Scientist: How does a small protein grip an exposed strand, where backbone hydrogen bonds are on offer but the surrounding side chains mix greasy, polar and charged groups? That is the problem at this site on the osmotically inducible protein OsmC, from the Bacteroidota/Chlorobiota group.

The target is: MPKIEIKRLNDNYLMEAKAENGSTVLLDASKAAGGDESGFSPMQLLLAGLGGCTSIDVISILKKQRADIKDMQVTVEGERQKGVVPSLWEKAHVHFKFFGNLENEKAARAIELSMTKYCSATKTLEMSCAITYSFEVIKQSIVL

The starting minibinder is: GEDESRATSVMYYDKDGKLLAAYDLDTKEAYVVSPEELKGLPHYDLLLEMAKKFIEEVKKRYQ

Co-folded model of the target and the binder:
């Protein structure tokens, strides 16, 4: 059974979350909630988990297809429910930038496979959150 | 030539792979899904709002 240990680091809301393999992440509250923003807010970490989960899938799929990519950059944006407590992630959008010689069809298919079959974070959040994705492929240009 | 390429479109999907919006960077043509194609999907009002917002933002970025 996987275990995360969370340890308070100051007299306020700064915390360290530690996985069994020794990996760590800092958590803090937003300034509006009285924190110092010295780490991820817990709600931001859910968005990072979404982007990370699908990114791992997409990389794995593209590697199996021997796709010629040089880099992949991913952003995740979210919007909270307004006027409600607790306010859930109401919307989440994952944008992929692929750098390399990759056909749009292959990029779209890799993300679709992740989002529909493999991404546990997507499946965990989708009941309460409208989840969308987009992508663009940036190929090298000849510069004069 | 084969070394001369760039992004030609930006594509926007729901989590199930349904195309909700697209913007062609060369022609400046935009597509947004019709409300009728979204009927019955979870979060469909939010999906439509998000697709329209996406097109507005992409147009500003790539004017």
């Amino acid at each position: 059974m996987p275990k995360i240990e969370i340890k308070r680091l100051n007299d306020n809301y700064l915390m360290e979350a530690k996985a069994e393999n020794g990996s760590t992440v800092l958590l803090d509250a937003s300034k509006a909630a009285g924190g110092d923003e010295s780490g991820f807010s817990p709600m931001q970490l859910l968005l990072a988990g979404l982007g990370g989960c699908t990114s791992i899938d997409v990389i794995s799929i593209l590697k199996k297809q021997r796709a010629d990519i040089k880099d992949m950059q991913v952003t995740v944006e979210g919007e909270r429910q307004k006027g409600v407590v607790p306010s859930l992630w109401e919307k989440a959008h994952v944008h992929f930038k692929f750098f390399g010689n990759l056909e749009n069809e292959k990029a779209a298919r890799a993300i679709e496979l992740s989002m529909t079959k493999y991404c546990s974070a997507t499946k965990t959040l989708e009941m309460s959150c409208a989840i969308t994705y987009s992508f663009e492929v940036i190929k090298q240009s000849i510069v004069l | 030539g084969e070394d001369e390429s760039r992004a030609t479109s930006v594509m926007y999907y729901d989590k199930d792979g349904k195309l909700l919006a697209a913007y062609d960077l060369d022609t400046k043509e935009a597509y947004v899904v019709s409300p009728e194609e979204l009927k019955g999907l979870p979060h469909y009002d939010l999906l439509l709002e998000m697709a329209k917002k996406f097109i507005e933002e992409v147009k500003k970025r790539y004017q």

Colleague: Every structure and verdict here comes from computation, with no measured affinity behind it. The binder lays its first strand along target residues I131 to F135, with its helix alongside. Each variant is compared with the template, the best design so far.

Scientist: What does E49W do in the binder's helix?

Colleague: It ranks worse. E49 forms a salt bridge with target K91, which tryptophan cannot do. The variant's placement is too uncertain to say where the ring goes.

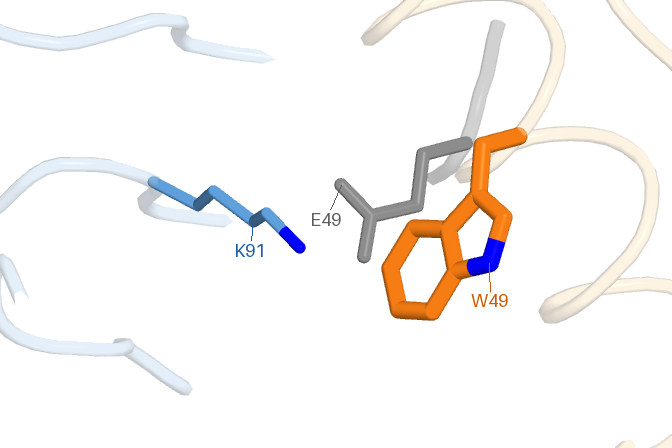
E49W beside target K91, with the old side chain gray, the new one orange and target residues blue. Here and below, any dashes link polar atoms that lie close in one sampled model; the text follows the consensus of the predictions, so the two can differ.

Scientist: And L46T with F54Y, in the same helix?

Colleague: The pair is predicted to be neutral. L46 rests against target E90 and A130, whereas threonine meets K91 and A130. Tyrosine sits more fully against target S134 than phenylalanine does. The two effects could be small or could cancel.

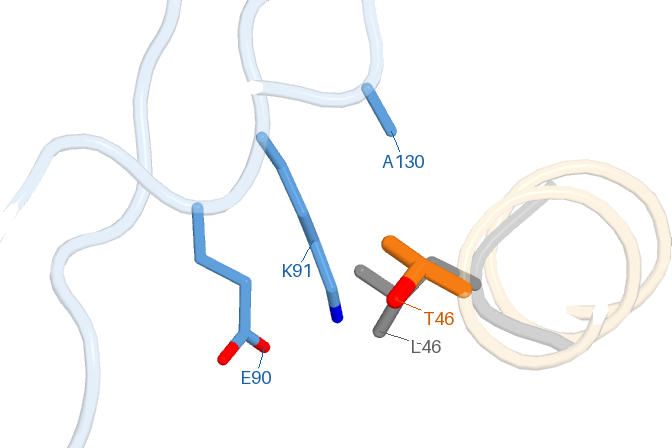
L46T with target E90, K91 and A130.

Scientist: What about E4I, in the opening loop?

Colleague: The ranking holds steady. Glutamate only grazes target Q140 and S141, and isoleucine leans on V143. A hydrophobic contact at the target's tail seems to add little.

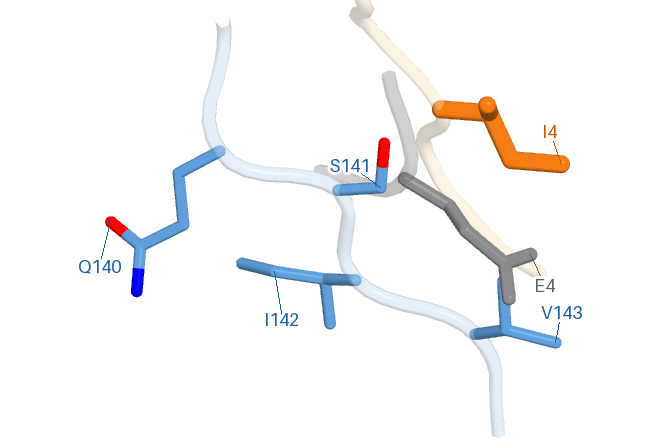
E4I with target Q140 through V143.

Scientist: How does L47S fare?

Colleague: It ranks about the same. This helix leucine brushes target A130, I131 and T132, and serine still brushes A130 and T132, so its bulk appears unimportant for the interface.

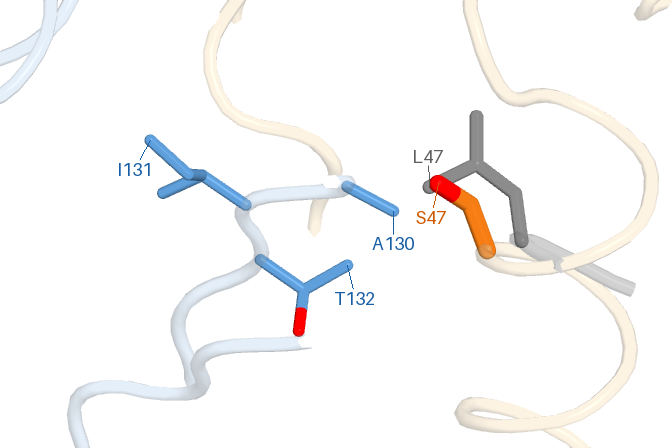
L47S with target A130, I131 and T132.

Scientist: And D3L, in the opening loop?

Colleague: That is predicted to be neutral. Leucine settles against target Q140, which aspartate only skims. Binder E2 and S5 also gain hydrogen bonds to the target's tail, yet the template stays.

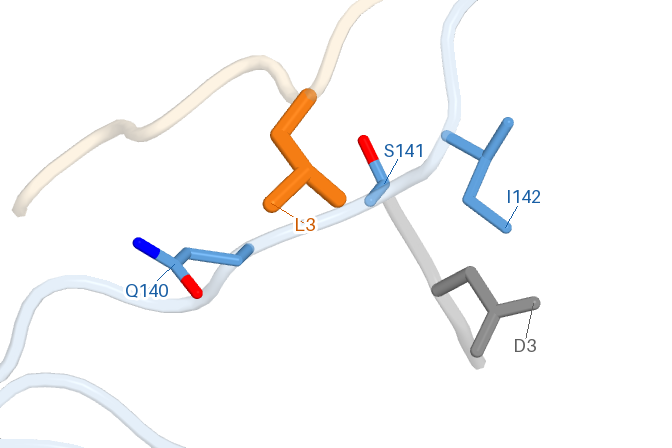
D3L with target Q140, S141 and I142, the old binder laid onto the new pose.

Scientist: What happens with M11L, in the first strand?

Colleague: It is a better predicted binder and becomes the template. Both residues pair with the backbone of target F135 and lie against that residue, but leucine also reaches N104. Its branched, less flexible side chain may fit this spot more snugly.

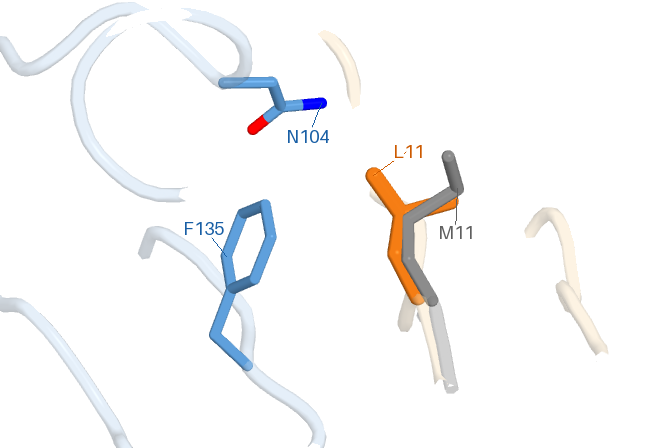
M11L with target N104 and F135.

Scientist: How about E49R?

Colleague: The charge reversal is predicted to be deleterious. The salt bridge to target K91 disappears, and arginine merely grazes E90. Binder K53 also ends up near K91, so repulsion plausibly adds to the lost attraction.

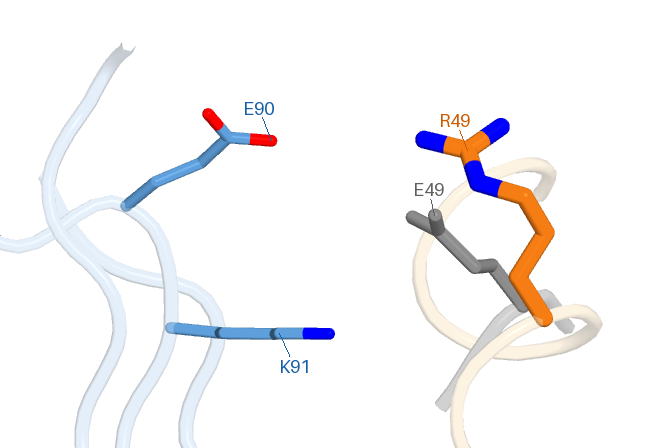
E49R with target E90 and K91.

Scientist: And E49D?

Colleague: It ranks level with the template, which keeps E49. Aspartate is shorter but still bridges to target K91, suggesting that charge matters more here than exact reach.

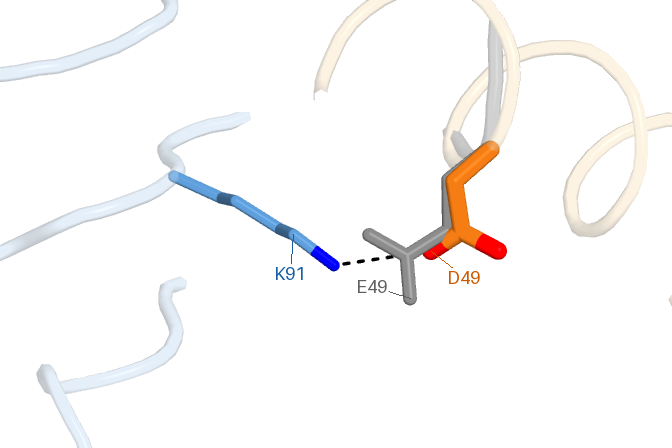
E49D with target K91.

Scientist: What comes of S5D together with S9K?

Colleague: The pair ranks better, and both are carried forward. Loop position 5 has no stable target contact before or after. In the strand, S9 gives up a hydrogen bond to target N104, while lysine only skims N104, F135 and E136. These contacts don't explain the gain, and neither substitution can be credited alone.

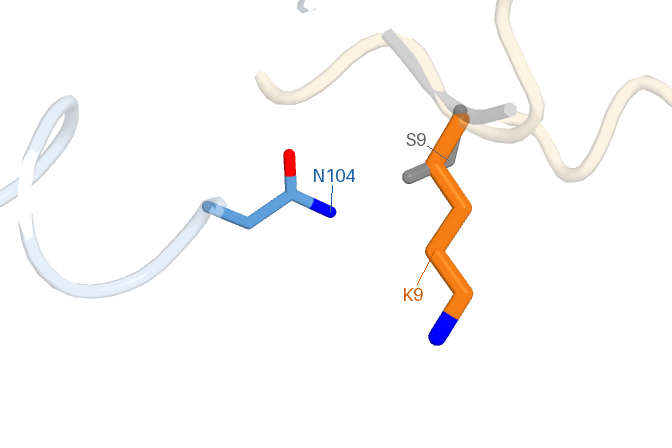
S9K with target N104.

Scientist: What about L11M with H43D?

Colleague: That variant is a poorer predicted binder. Methionine keeps the backbone pairing with target F135. Loop residue H43 hydrogen-bonds to the backbone of target E126 and C129 and nestles against C129 and A130, while aspartate makes no lasting contact. That loss probably hurts, but methionine has already ranked below leucine, so both may contribute.

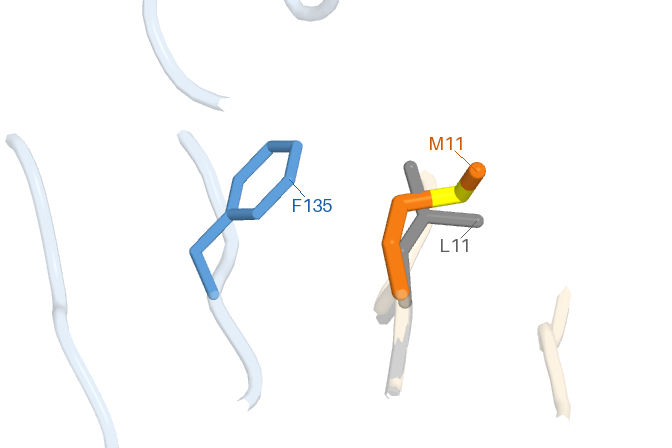
L11M with target F135.

Scientist: And K15R with E49M?

Colleague: Together they rank far worse. In the loop after the first strand, arginine preserves lysine's salt bridge to target E126 and backbone pairing with I131, and adds a hydrogen bond to the M115 backbone. Methionine cannot bridge to target K91, and binder H43 loses its bond to C129. The missing acid is a likely cause, though arginine's share is unknown.

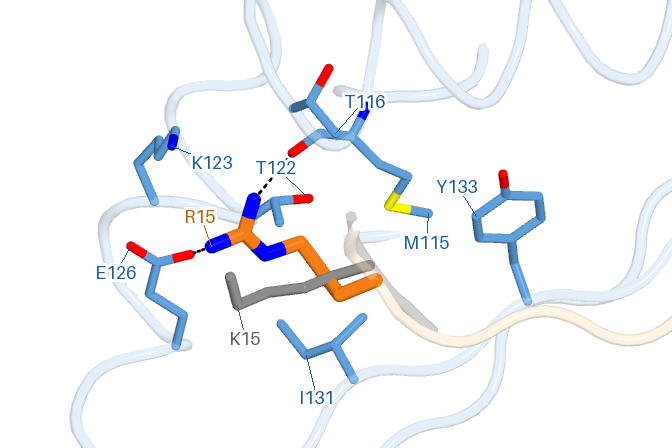
K15R with target residues including M115, T122, E126 and I131.

Scientist: What does L46F do?

Colleague: It is predicted to be deleterious. Phenylalanine keeps leucine's contacts with target E90 and A130 and adds K91. Touching more is no guarantee of fitting better, and the ring may be too bulky here.

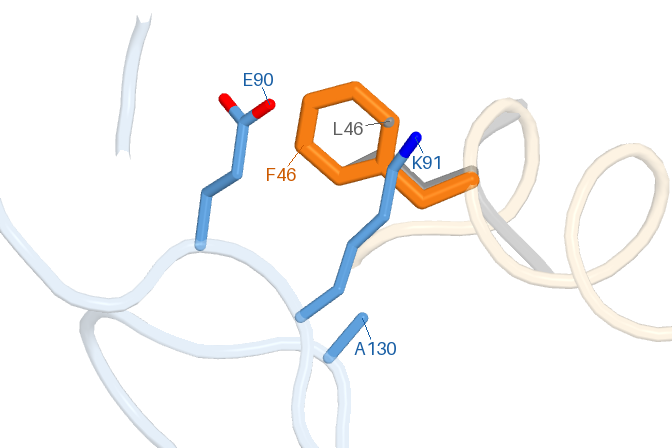
L46F with target E90, K91 and A130.

Scientist: How do R6H and Y12L fare together?

Colleague: They rank worse. Loop position 6 only brushes the target around I138 and K139 either way. In the strand, Y12 lies across target H93, T132 and S134 and hydrogen-bonds to T132, whereas leucine retains only S134. Reduced coverage is a plausible cause, although R6H may also matter.

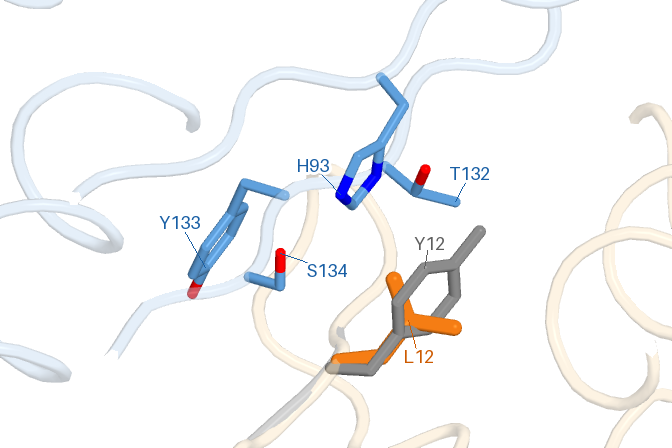
Y12L with target H93, T132, Y133 and S134.

Scientist: And Y12M?

Colleague: This substitution is predicted to be beneficial and joins the template. Methionine spans target H93, T132 and S134 without tyrosine's hydrogen bond, so that bond seems dispensable. A long, flexible chain may follow this surface better than a rigid ring, while reaching farther than leucine. Binder D5 also gains hydrogen bonds to target S141, which could contribute.

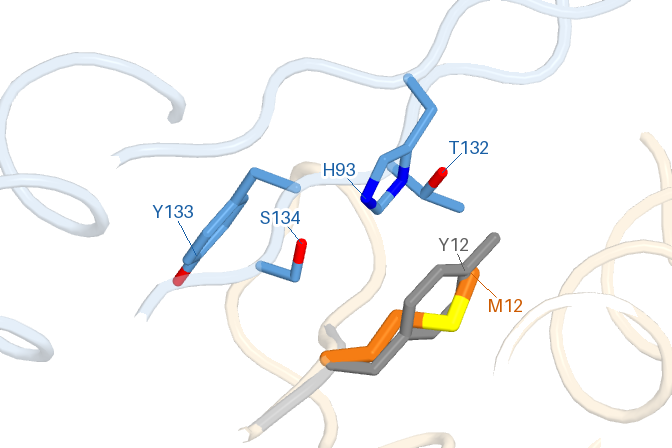
Y12M with target H93, T132, Y133 and S134.

Scientist: What about D16T with E49W?

Colleague: The result is a far poorer predicted binder. Loop position 16 only grazes target E112 and T116 in either form. Tryptophan lies against target K91 in place of the salt bridge, and binder H43 loses its hold on S128 and its bond to C129. E49W ranks worse on its own too, which suggests that packing cannot replace the charge.

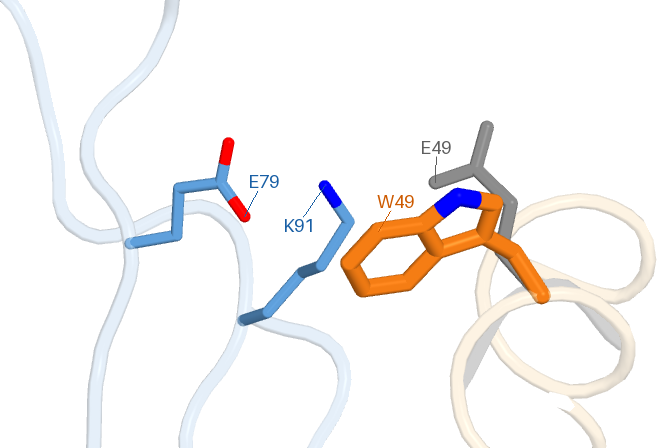
E49W with target E79 and K91.

Scientist: How does M50Y do, in the helix?

Colleague: It ranks worse. Methionine sits against target K91 and T132, and tyrosine adds H93. Meanwhile binder K53 comes near the like-charged K91, and H43 loses contact with target S128. The larger ring may nudge the binder out of its preferred position.

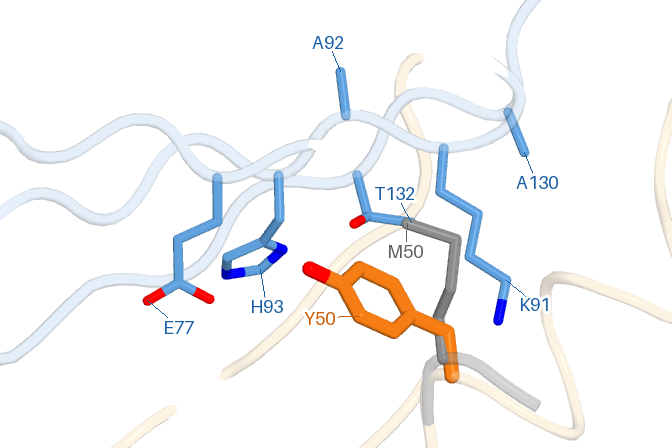
M50Y with target residues including K91, H93 and T132.

Scientist: And L20I, in the second strand?

Colleague: It is predicted to be neutral. Either isomer makes only glancing contact with target T132. Binder D5 loses its hydrogen bonds to target S141 without evident cost, which argues against those bonds explaining the gain from Y12M.

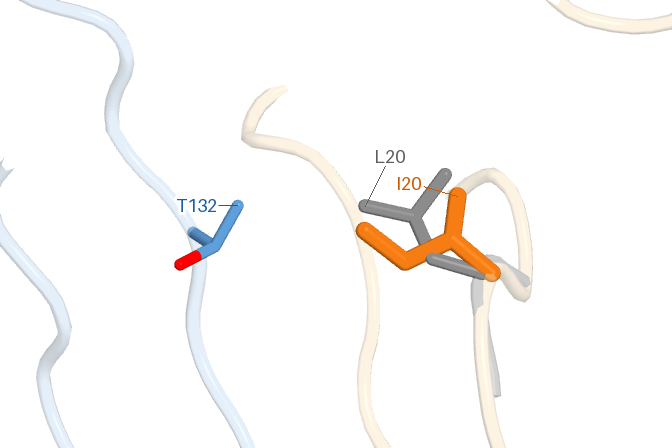
L20I with target T132.

Scientist: What does E57M change?

Colleague: The ranking is essentially unchanged. This helix glutamate sits near the like-charged target E77, and methionine removes that pairing without finding a steady partner. Any repulsion there is probably mild.

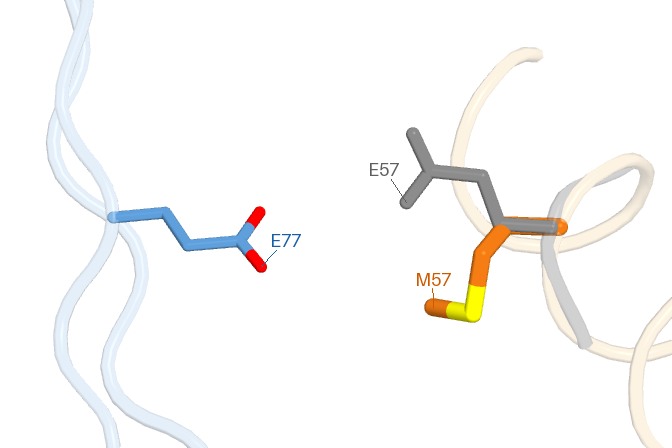
E57M with target E77.

Scientist: And D14S, in the first strand?

Colleague: It ranks about the same, so the template keeps D14. Both side chains only skim target I131, T132 and Y133, and small shifts of the opening loop around S141 bring no net change.

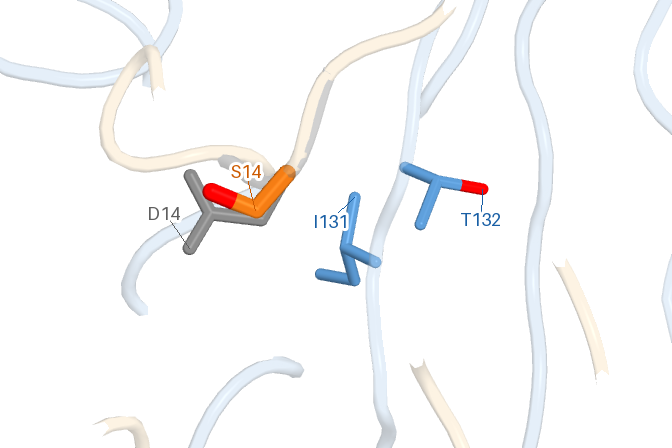
D14S with target I131 and T132.

Scientist: Which design comes out best overall?

Colleague: The one carrying S5D, S9K, M11L and Y12M. It ranks far better than the start, and its interface is predicted with confidence.

Its sequence is: GEDEDRATKVLMYDKDGKLLAAYDLDTKEAYVVSPEELKGLPHYDLLLEMAKKFIEEVKKRYQ

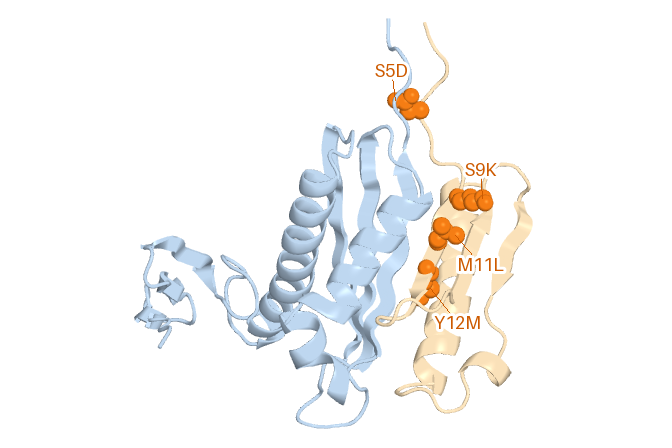
The whole final complex, with the target pale blue, the binder pale orange and side chains that differ from the start as orange spheres.

Scientist: So what does this target want from a binder?

Colleague: The predictions favor a strand whose backbone pairs with target F135, Y133 and I131 through binder positions 11, 13 and 15. Along it, they prefer leucine to methionine at 11, and methionine at 12 to cover target H93, T132 and S134. The modelled interface also uses Y13 against target Y133 and F135, K15 for a salt bridge to E126, and H43 for bonds to the backbone of E126 and C129, though none of these is varied alone. D5 and K9 are favored as a pair, for unclear reasons.

In the helix, the clearest preference is for an acid at 49, either glutamate or aspartate, facing target K91. Nearby, the predictions favor moderately sized side chains, such as leucine at 46 and methionine at 50. They argue against aromatic rings at those two positions and against uncharged or positive residues at 49, and they show little reward for extra contacts with the target's tail.